# Reshaping a nanobody against a C40 family peptidase

The starting design was a 113-residue nanobody that rested all three CDRs and part of its framework against a C40 family peptidase from Acidobacteriota. All structures and outcomes here were computed, not measured, and real binding may differ.

Target sequence: MIELYKRFLGLPYTWGGTSSFGYDCSGFTQMLVRRGGVQMPRDAQPQADWEGQQKVEKSGLQSGDLLYFGASAKKITHTGFYIGNGEFIHSTTSDMPVIQISRLDDEKWTKLLVGCRRWKR

Starting nanobody: DVQLQASGGGSVQAGGSLRLSCVASQNLLDFILVGWYRQVPGSQRERVALIVDDNIHYAGSVEGRFTISRDNAKNSIYLQMNNLKPEDSAVYYCRALGSGDYWGQGTQVTVSS

The predicted pose of the binder on its target:
């Protein structure tokens, strides 16, 4: 009862893709940017390499910029949407992914950050 | 140009309730993220409650006490604040993030013990 009510109010989850039921990481960022009138590539690596986004230094991040994480700029495995004040929102791709807000200065995410991009509006 | 008008602040005793309103000058569905932040003088604005697509996120300090909602027909977002504490005293700002990043001018909430 209380647990079901929390799920209704909280963090809906479904298996991957860009469907209305849920998103993997790059499907989520694609959907968010599409609400701003821009269609970017489906997958994280092509998004980061796409000429419709310009490179941004971490020190110059602005709300609405995209973050790309991975082992290197050529091995991107995760992406998120920067919302200012050191926070970003993202969808994990685990068996039970949730839409989360995380801090960029957490060591896990600092170590994995390999690119910042600003989509052209 | 997007304008956000926040209202509903005021003074209340601890344990009381207030409801904040924010009216946007355009359709709320055009925004990626809408919600409420608050600021105590000398500190950065902190996240209180957000709606991103259909997902609602609360700061831990307000979960269970505050409820965010929106009325797309009125281009409005609301923050129902129950069981208010002195620590909730701040200027509350509504935000709409889309192709640009827009903020309301704020509404003061003061909770006395």
């Amino acid at each position: 009862m209380i647990e079901l009510y929390k799920r209704f109010l909280g963090l809906p989850y479904t298996w991957g893709g860009t469907s209305s039921f849920g998103y993997d990481c790059s499907g989520f960022t694609q959907m968010l940017v599409r609400r701003g009138g821009v269609q970017m590539p489906r997958d994280a690596q092509p998004q980061a390499d796409w000429e419709g986004q310009q490179k941004v230094e971490k020190s110059g991040l602005q709300s609405g910029d995209l973050l790309y994480f991975g082992a290197s700029a050529k091995k991107i495995t995760h992406t998120g949407f920067y919302i200012g004040n050191g926070e970003f929102i993202h969808s994990t791709t685990s068996d039970m992914p949730v839409i989360q807000i995380s801090r960029l200065d957490d060591e896990k995410w600092t170590k994995l950050l390999v690119g910042c991009r600003r989509w052209k509006r | 140009d997007v304008q956000l008008q926040a209202s509903g602040g005021g003074s209340v005793q601890a344990g009381g309730s207030l409801r904040l309103s924010c009216v946007a000058s355009q359709n709320l569905l055009d925004f990626i993220l809408v919600g409420w932040y608050r600021q105590v003088p000398g500190s950065q604005r902190e996240r209180v409650a957000l709606i991103v697509d259909d997902n609602i996120h609360y700061a831990g300090s307000v979960e269970g006490r505050f409820t965010i909602s929106r009325d797309n027909a009125k281009n409005s977002i609301y923050l129902q604040m129950n069981n208010l504490k002195p620590e909730d005293s701040a200027v509350y700002y509504c935000r709409a993030l889309g192709s640009g990043d827009y903020w309301g001018q704020g509404t003061q909430v003061t909770v006395s013990s």

Numbering runs sequentially along each chain, without an antibody scheme. The binder's I32, L33, V52 and L97 covered a hydrophobic surface including target L32, F81, I83 and I89. Binder R47 and D53 formed salt bridges with target E87 and R35 respectively, while binder R95 and D101 hydrogen-bonded to target S63. Each variant was built from the best design so far, the incumbent, and compared with it.

## 1. L97T and D101Y

In CDR3, L97 lay against target S63 and F81, and D101 hydrogen-bonded to that serine. Taking on both replacements was predicted to cause a large loss of binding. The variant could not be placed reliably, so blaming lost hydrophobic bulk at 97 is only a guess.

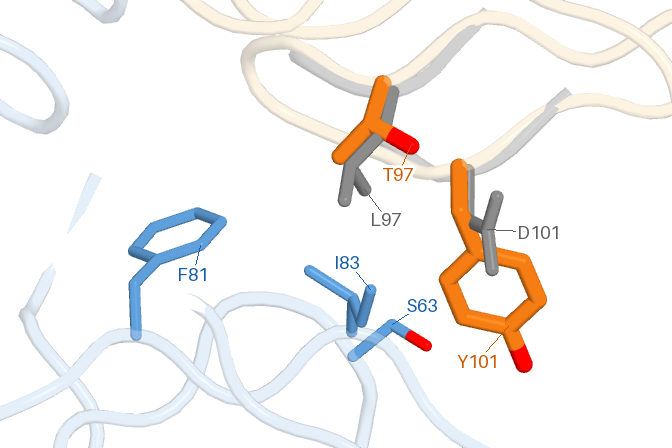
L97T and D101Y are overlaid on the earlier pose, with old side chains gray, new ones orange, and target S63, F81 and I83 blue. Here and below, any dashes link polar atoms that lie close in one sampled model; the description keeps to bonds found in a majority of the models.

## 2. L50G and N55G

In CDR2, L50 grazed target I83 and I101, and N55 grazed target L11 and I99. The variant behaved as a compromised binder in the prediction. Neither glycine held a contact, the nanobody shifted, and its D53 lost the salt bridge to target R35. The glycines may have loosened the loop.

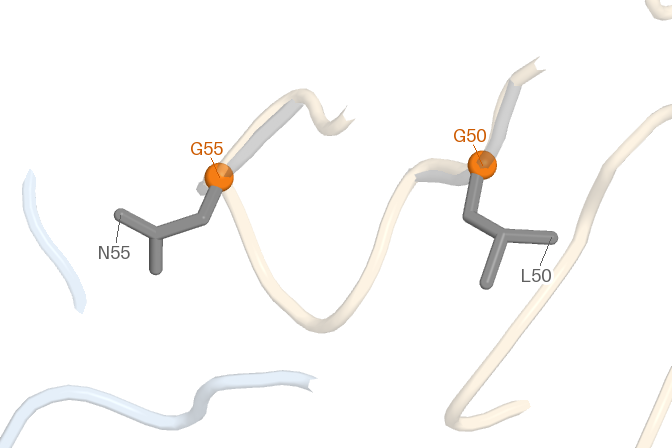
N55G and L50G are shown with the old binder overlaid on the new pose and no target residue near enough to draw.

## 3. F31T, I56L and S99Y

F31 in CDR1 brushed target R35, I56 in CDR2 brushed target L9, and S99 in CDR3 made a backbone hydrogen bond to target R121. The computed verdict was a worse binder. T31 gained a backbone hydrogen bond to target R35, Y99 met target G36 and R121, and L56 held nothing. However, binder L29 lost its bond to target R35 and binder L97 left target F81, perhaps outweighing the gains.

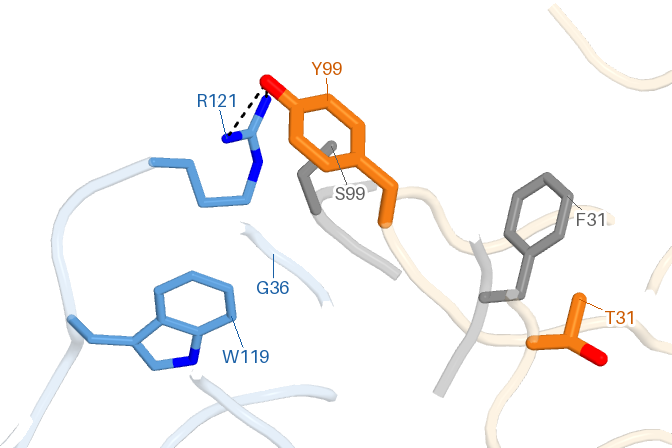
S99Y and F31T appear with target G36, W119 and R121.

## 4. I32F and G98S

I32 in CDR1 sat on target L32 and F81, while G98 in CDR3 skimmed target W119. The binder bearing both replacements was expected to stick less well than the incumbent. F32 added target R35 and S98 had no lasting contact, while binder L97 lost target F81. The larger ring may have crowded that shared surface.

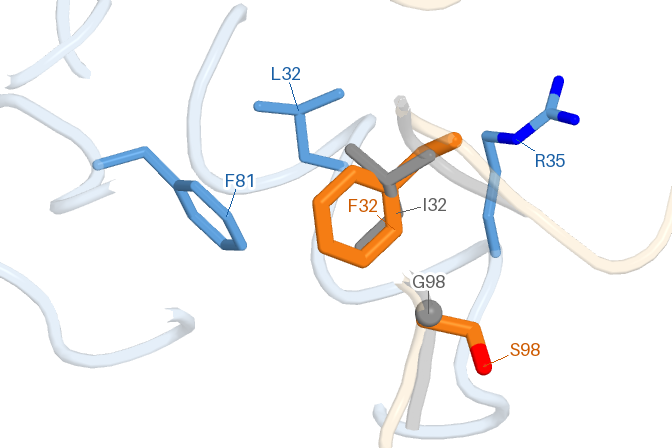
I32F and G98S appear with target L32, R35 and F81.

## 5. H57M, L97Q and S99Q

H57 in CDR2 touched target I101, L97 covered target S63 and F81, and S99 bonded to target R121. Together the replacements appeared severely detrimental to predicted binding. In a shifted pose, M57 met target I99, Q97 kept the leucine's partners, and Q99 hydrogen-bonded to the target's G36 backbone. Other contacts formed too, but binder R45 lost its bond to target N85. A polar amide may be a poor partner for target F81.

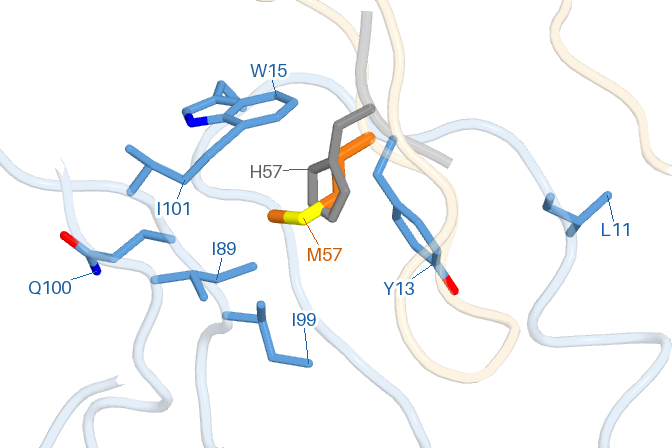
H57M is shown with target I89, I99, I101 and their neighbours.

## 6. I32T and L97I

Binder I32 and L97 shared target F81, also touching target L32 and S63 respectively. Were the binder to adopt this pair, the expected result would be much weaker binding. No dependable pose emerged to explain why, although added polarity at 32 or altered branching at 97 could spoil hydrophobic packing.

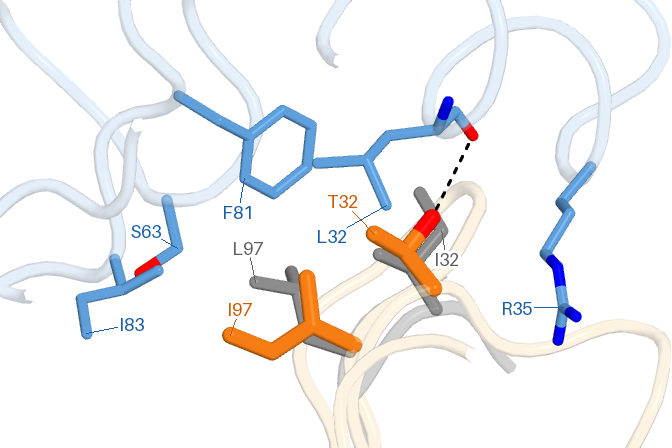
I32T and L97I appear with target L32, R35, S63, F81 and I83.

## 7. L29F, D53V and H57F

L29 in CDR1 made a backbone hydrogen bond to target R35. In CDR2, D53 paired with that arginine and touched target M31, while H57 met target I101. This variant was modelled as an improved binder and became the incumbent.

The pose shifted, with F29 keeping the backbone bond, V53 making only glancing contacts, and F57 spanning target I99 and I101. Broader hydrophobic packing may have repaid the lost salt bridge, but no replacement was tested alone.

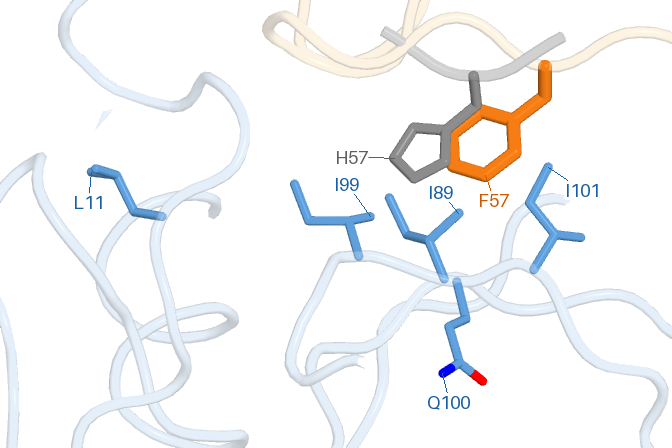
H57F is shown with target L11, I89, I99, Q100 and I101.

## 8. F29K, L50I and R95D

F29 bonded to target R35 and L50 brushed target I101, while R95 in CDR3 hydrogen-bonded to target S63 and the target's I83 backbone. The prediction marked this a far worse binder. The nanobody moved: K29 lost contact, I50 skimmed target R35 and G36, and D95 formed a salt bridge with that arginine. Reversing the charge at 95 may have favored a poorer placement.

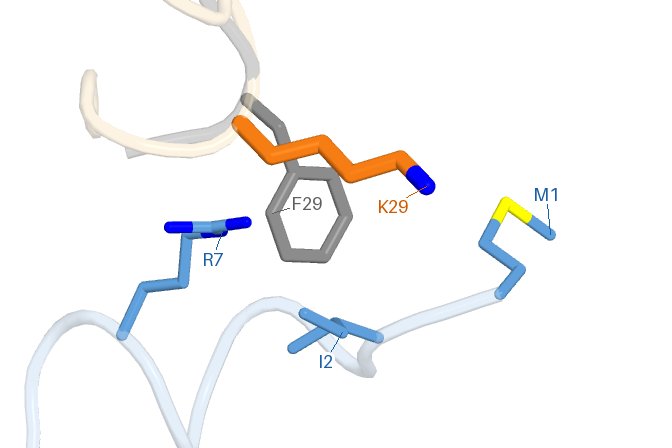
F29K appears with target M1, I2 and R7, with the old binder overlaid on the new pose.

## 9. F31Y, L33Y and N55D

F31 grazed target R35, L33 in CDR1 rested on target I83, and N55 grazed target F8 and I99. The resulting binder was predicted to hold less well than the incumbent. Y33 kept target I83, Y31 lost contact, and D55 touched only lightly. The pose shifted and binder F57 left target I101, possibly because a carboxylate at 55 suited its aromatic surroundings poorly.

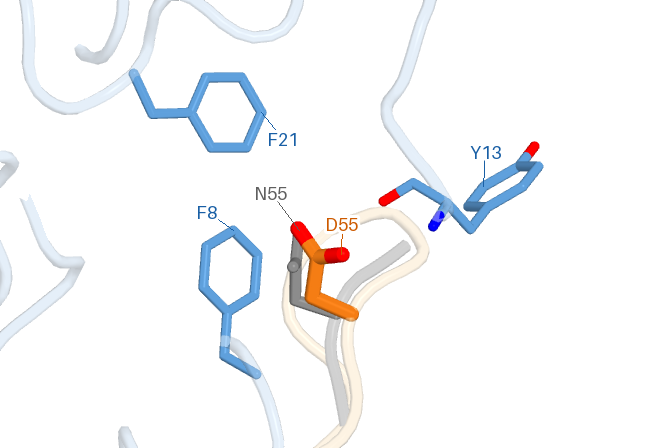
N55D appears with target F8, Y13 and F21, with the old binder overlaid on the new pose.

## 10. N55L and L97F

N55 only skimmed target F8 and I99, while L97 now lay on target S63, F81 and I83. The pair appeared beneficial to modelled binding and was carried forward.

L55 settled against target L11, F28 and I99, and F97 covered target S63, G64 and F81. Either or both may have buried enough nonpolar surface to offset binder D101 losing its hydrogen bond to target S63.

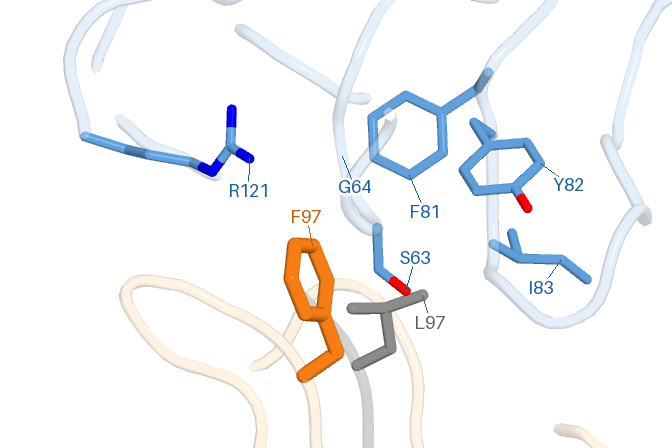
L97F is shown with target S63, G64, F81 and their neighbours.

## 11. I56F and F97Y

I56 brushed target Y5, and F97 covered target S63, G64 and F81. Adopting both replacements left predicted binding about the same, so the incumbent stayed. F56 held no contact, while Y97 kept the ring's packing and hydrogen-bonded to the target's S63 backbone. That bond may merely have repaid the cost of taking a hydroxyl out of water.

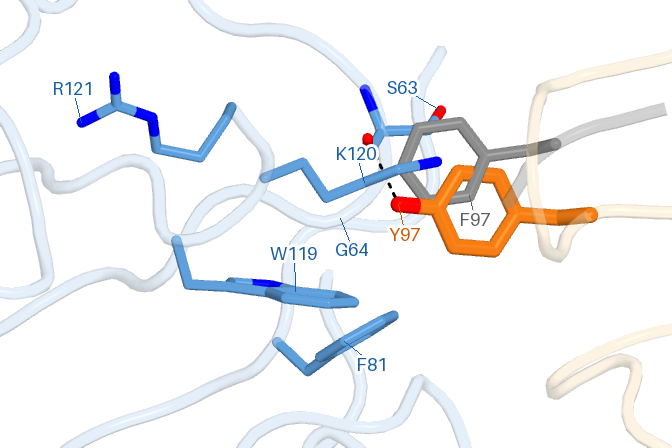
F97Y is shown with target S63, G64, F81, W119, K120 and R121.

## 12. F29N and Y58W

F29 made its backbone bond to target R35, and Y58 in CDR2 leaned on target Y5. The variant was computed to be roughly equivalent to the incumbent and was not kept. The pose shifted, N29 only brushed target R35, and W58 lost contact, suggesting that neither original interaction was essential.

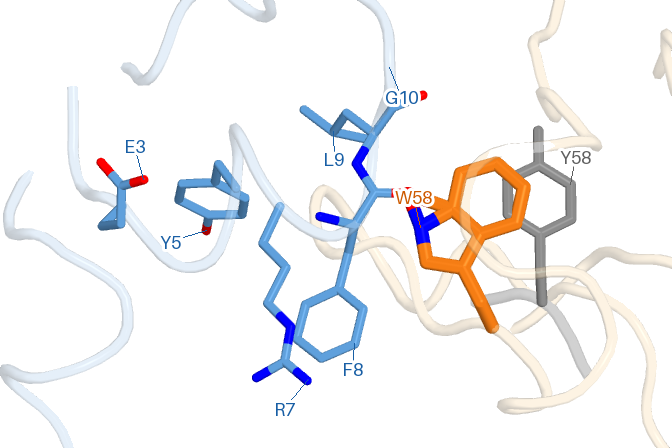
Y58W is shown with target Y5, F8, L9 and their neighbours.

## 13. V53I and S99D

By now V53 rested on target M31 and R35, while S99 scarcely reached target R121. The prediction was a neutral change, leaving the incumbent in place. I53 traded target M31 for target L32, apparently an even hydrophobic exchange. D99 formed no salt bridge with target R121.

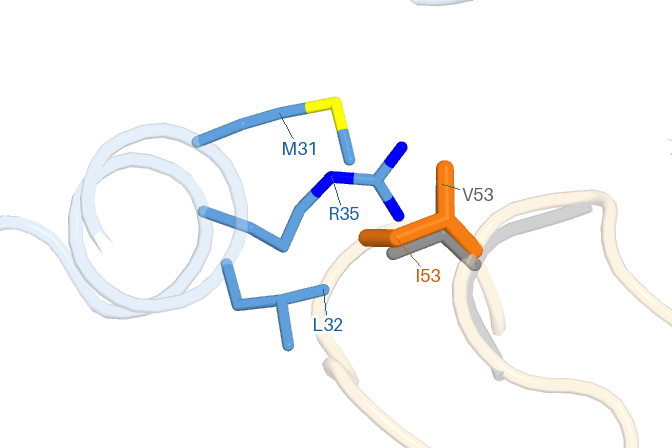
V53I is shown with target M31, L32 and R35.

## 14. F31N and I32F

F31 grazed target R35, while I32 nestled among target L32, R35, G36, F81 and W119. With both replacements, the binder was expected to stick worse than the incumbent. The pose shifted, N31 lost contact, F32 gave up target G36 and W119, and binder L55 left target F28. As in variant 4, the ring may have fitted less well than isoleucine.

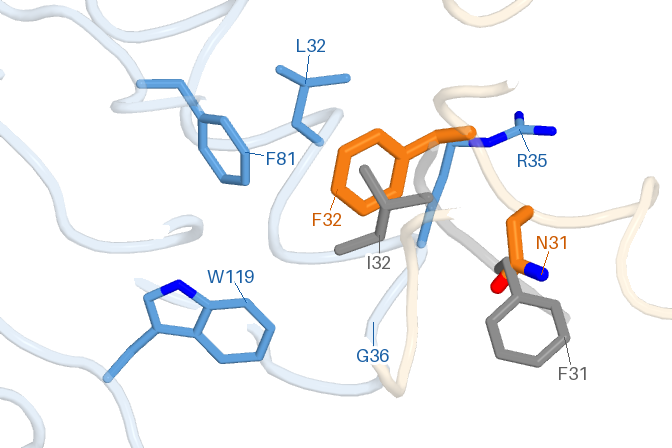
I32F and F31N appear with target L32, R35, G36, F81 and W119.

## 15. F31Y and L33V

F31 lightly touched target R35, and L33 sat on target I83. These replacements appeared detrimental to computed binding. Y31 remained peripheral, while V33 hardly reached target I83, suggesting that valine was too short.

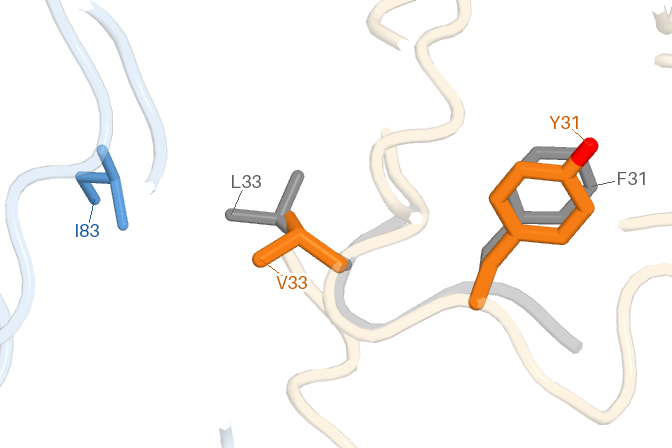
L33V and F31Y appear with target I83.

## 16. L55R and F97K

L55 lay against target L11, F28 and I99, and F97 against target S63, G64 and F81. Making both replacements was predicted to weaken binding greatly. There was no trustworthy pose to inspect, but burying charges against these largely nonpolar patches would plausibly be costly.

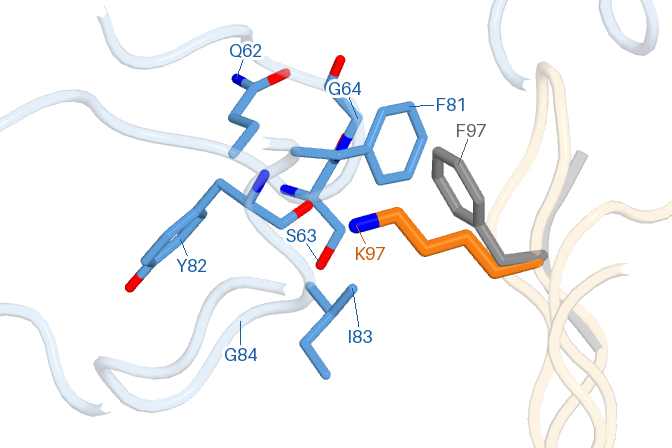
F97K is overlaid on the earlier pose near target S63, G64, F81 and I83.

## The final design and what the target favors

Variant 10 was the overall best, carrying L29F, D53V, N55L, H57F and L97F. Its predicted binding was far better than the starting design's, and its interface was modelled with confidence.

Final nanobody: DVQLQASGGGSVQAGGSLRLSCVASQNLFDFILVGWYRQVPGSQRERVALIVVDLIFYAGSVEGRFTISRDNAKNSIYLQMNNLKPEDSAVYYCRAFGSGDYWGQGTQVTVSS

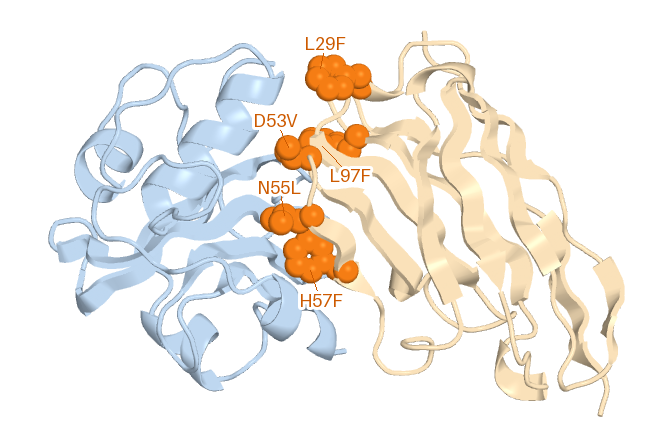
The final complex shows the target in pale blue, the binder in pale orange, and side chains changed from the start as orange spheres.

The predictions favored well-fitted hydrophobic side chains on two target patches. Around target F81 and I83, that meant isoleucine at binder position 32, leucine at 33, and phenylalanine or tyrosine at 97. Across target L11, F28, I89, I99 and I101, it meant binder V52, L55 and F57. Polar support came from binder R95 at target S63 and the I83 backbone, and from binder R47 at target E87, although binder R47 and V52 were never varied.

Binder position 53 accepted valine or isoleucine, and positions 29, 56, 58 and 99 each tolerated some change. The predictions disfavored variants with charge at 55, acid at 95, glycines at 50 and 55, phenylalanine or threonine at 32, or threonine, isoleucine, glutamine or lysine at 97. Every variant replacing binder F31 also fared worse, which its faint contact did not explain. Because replacements always came in groups, these preferences are inferences, but they favor preserving snug nonpolar packing over adding bulk or polar bonds for their own sake.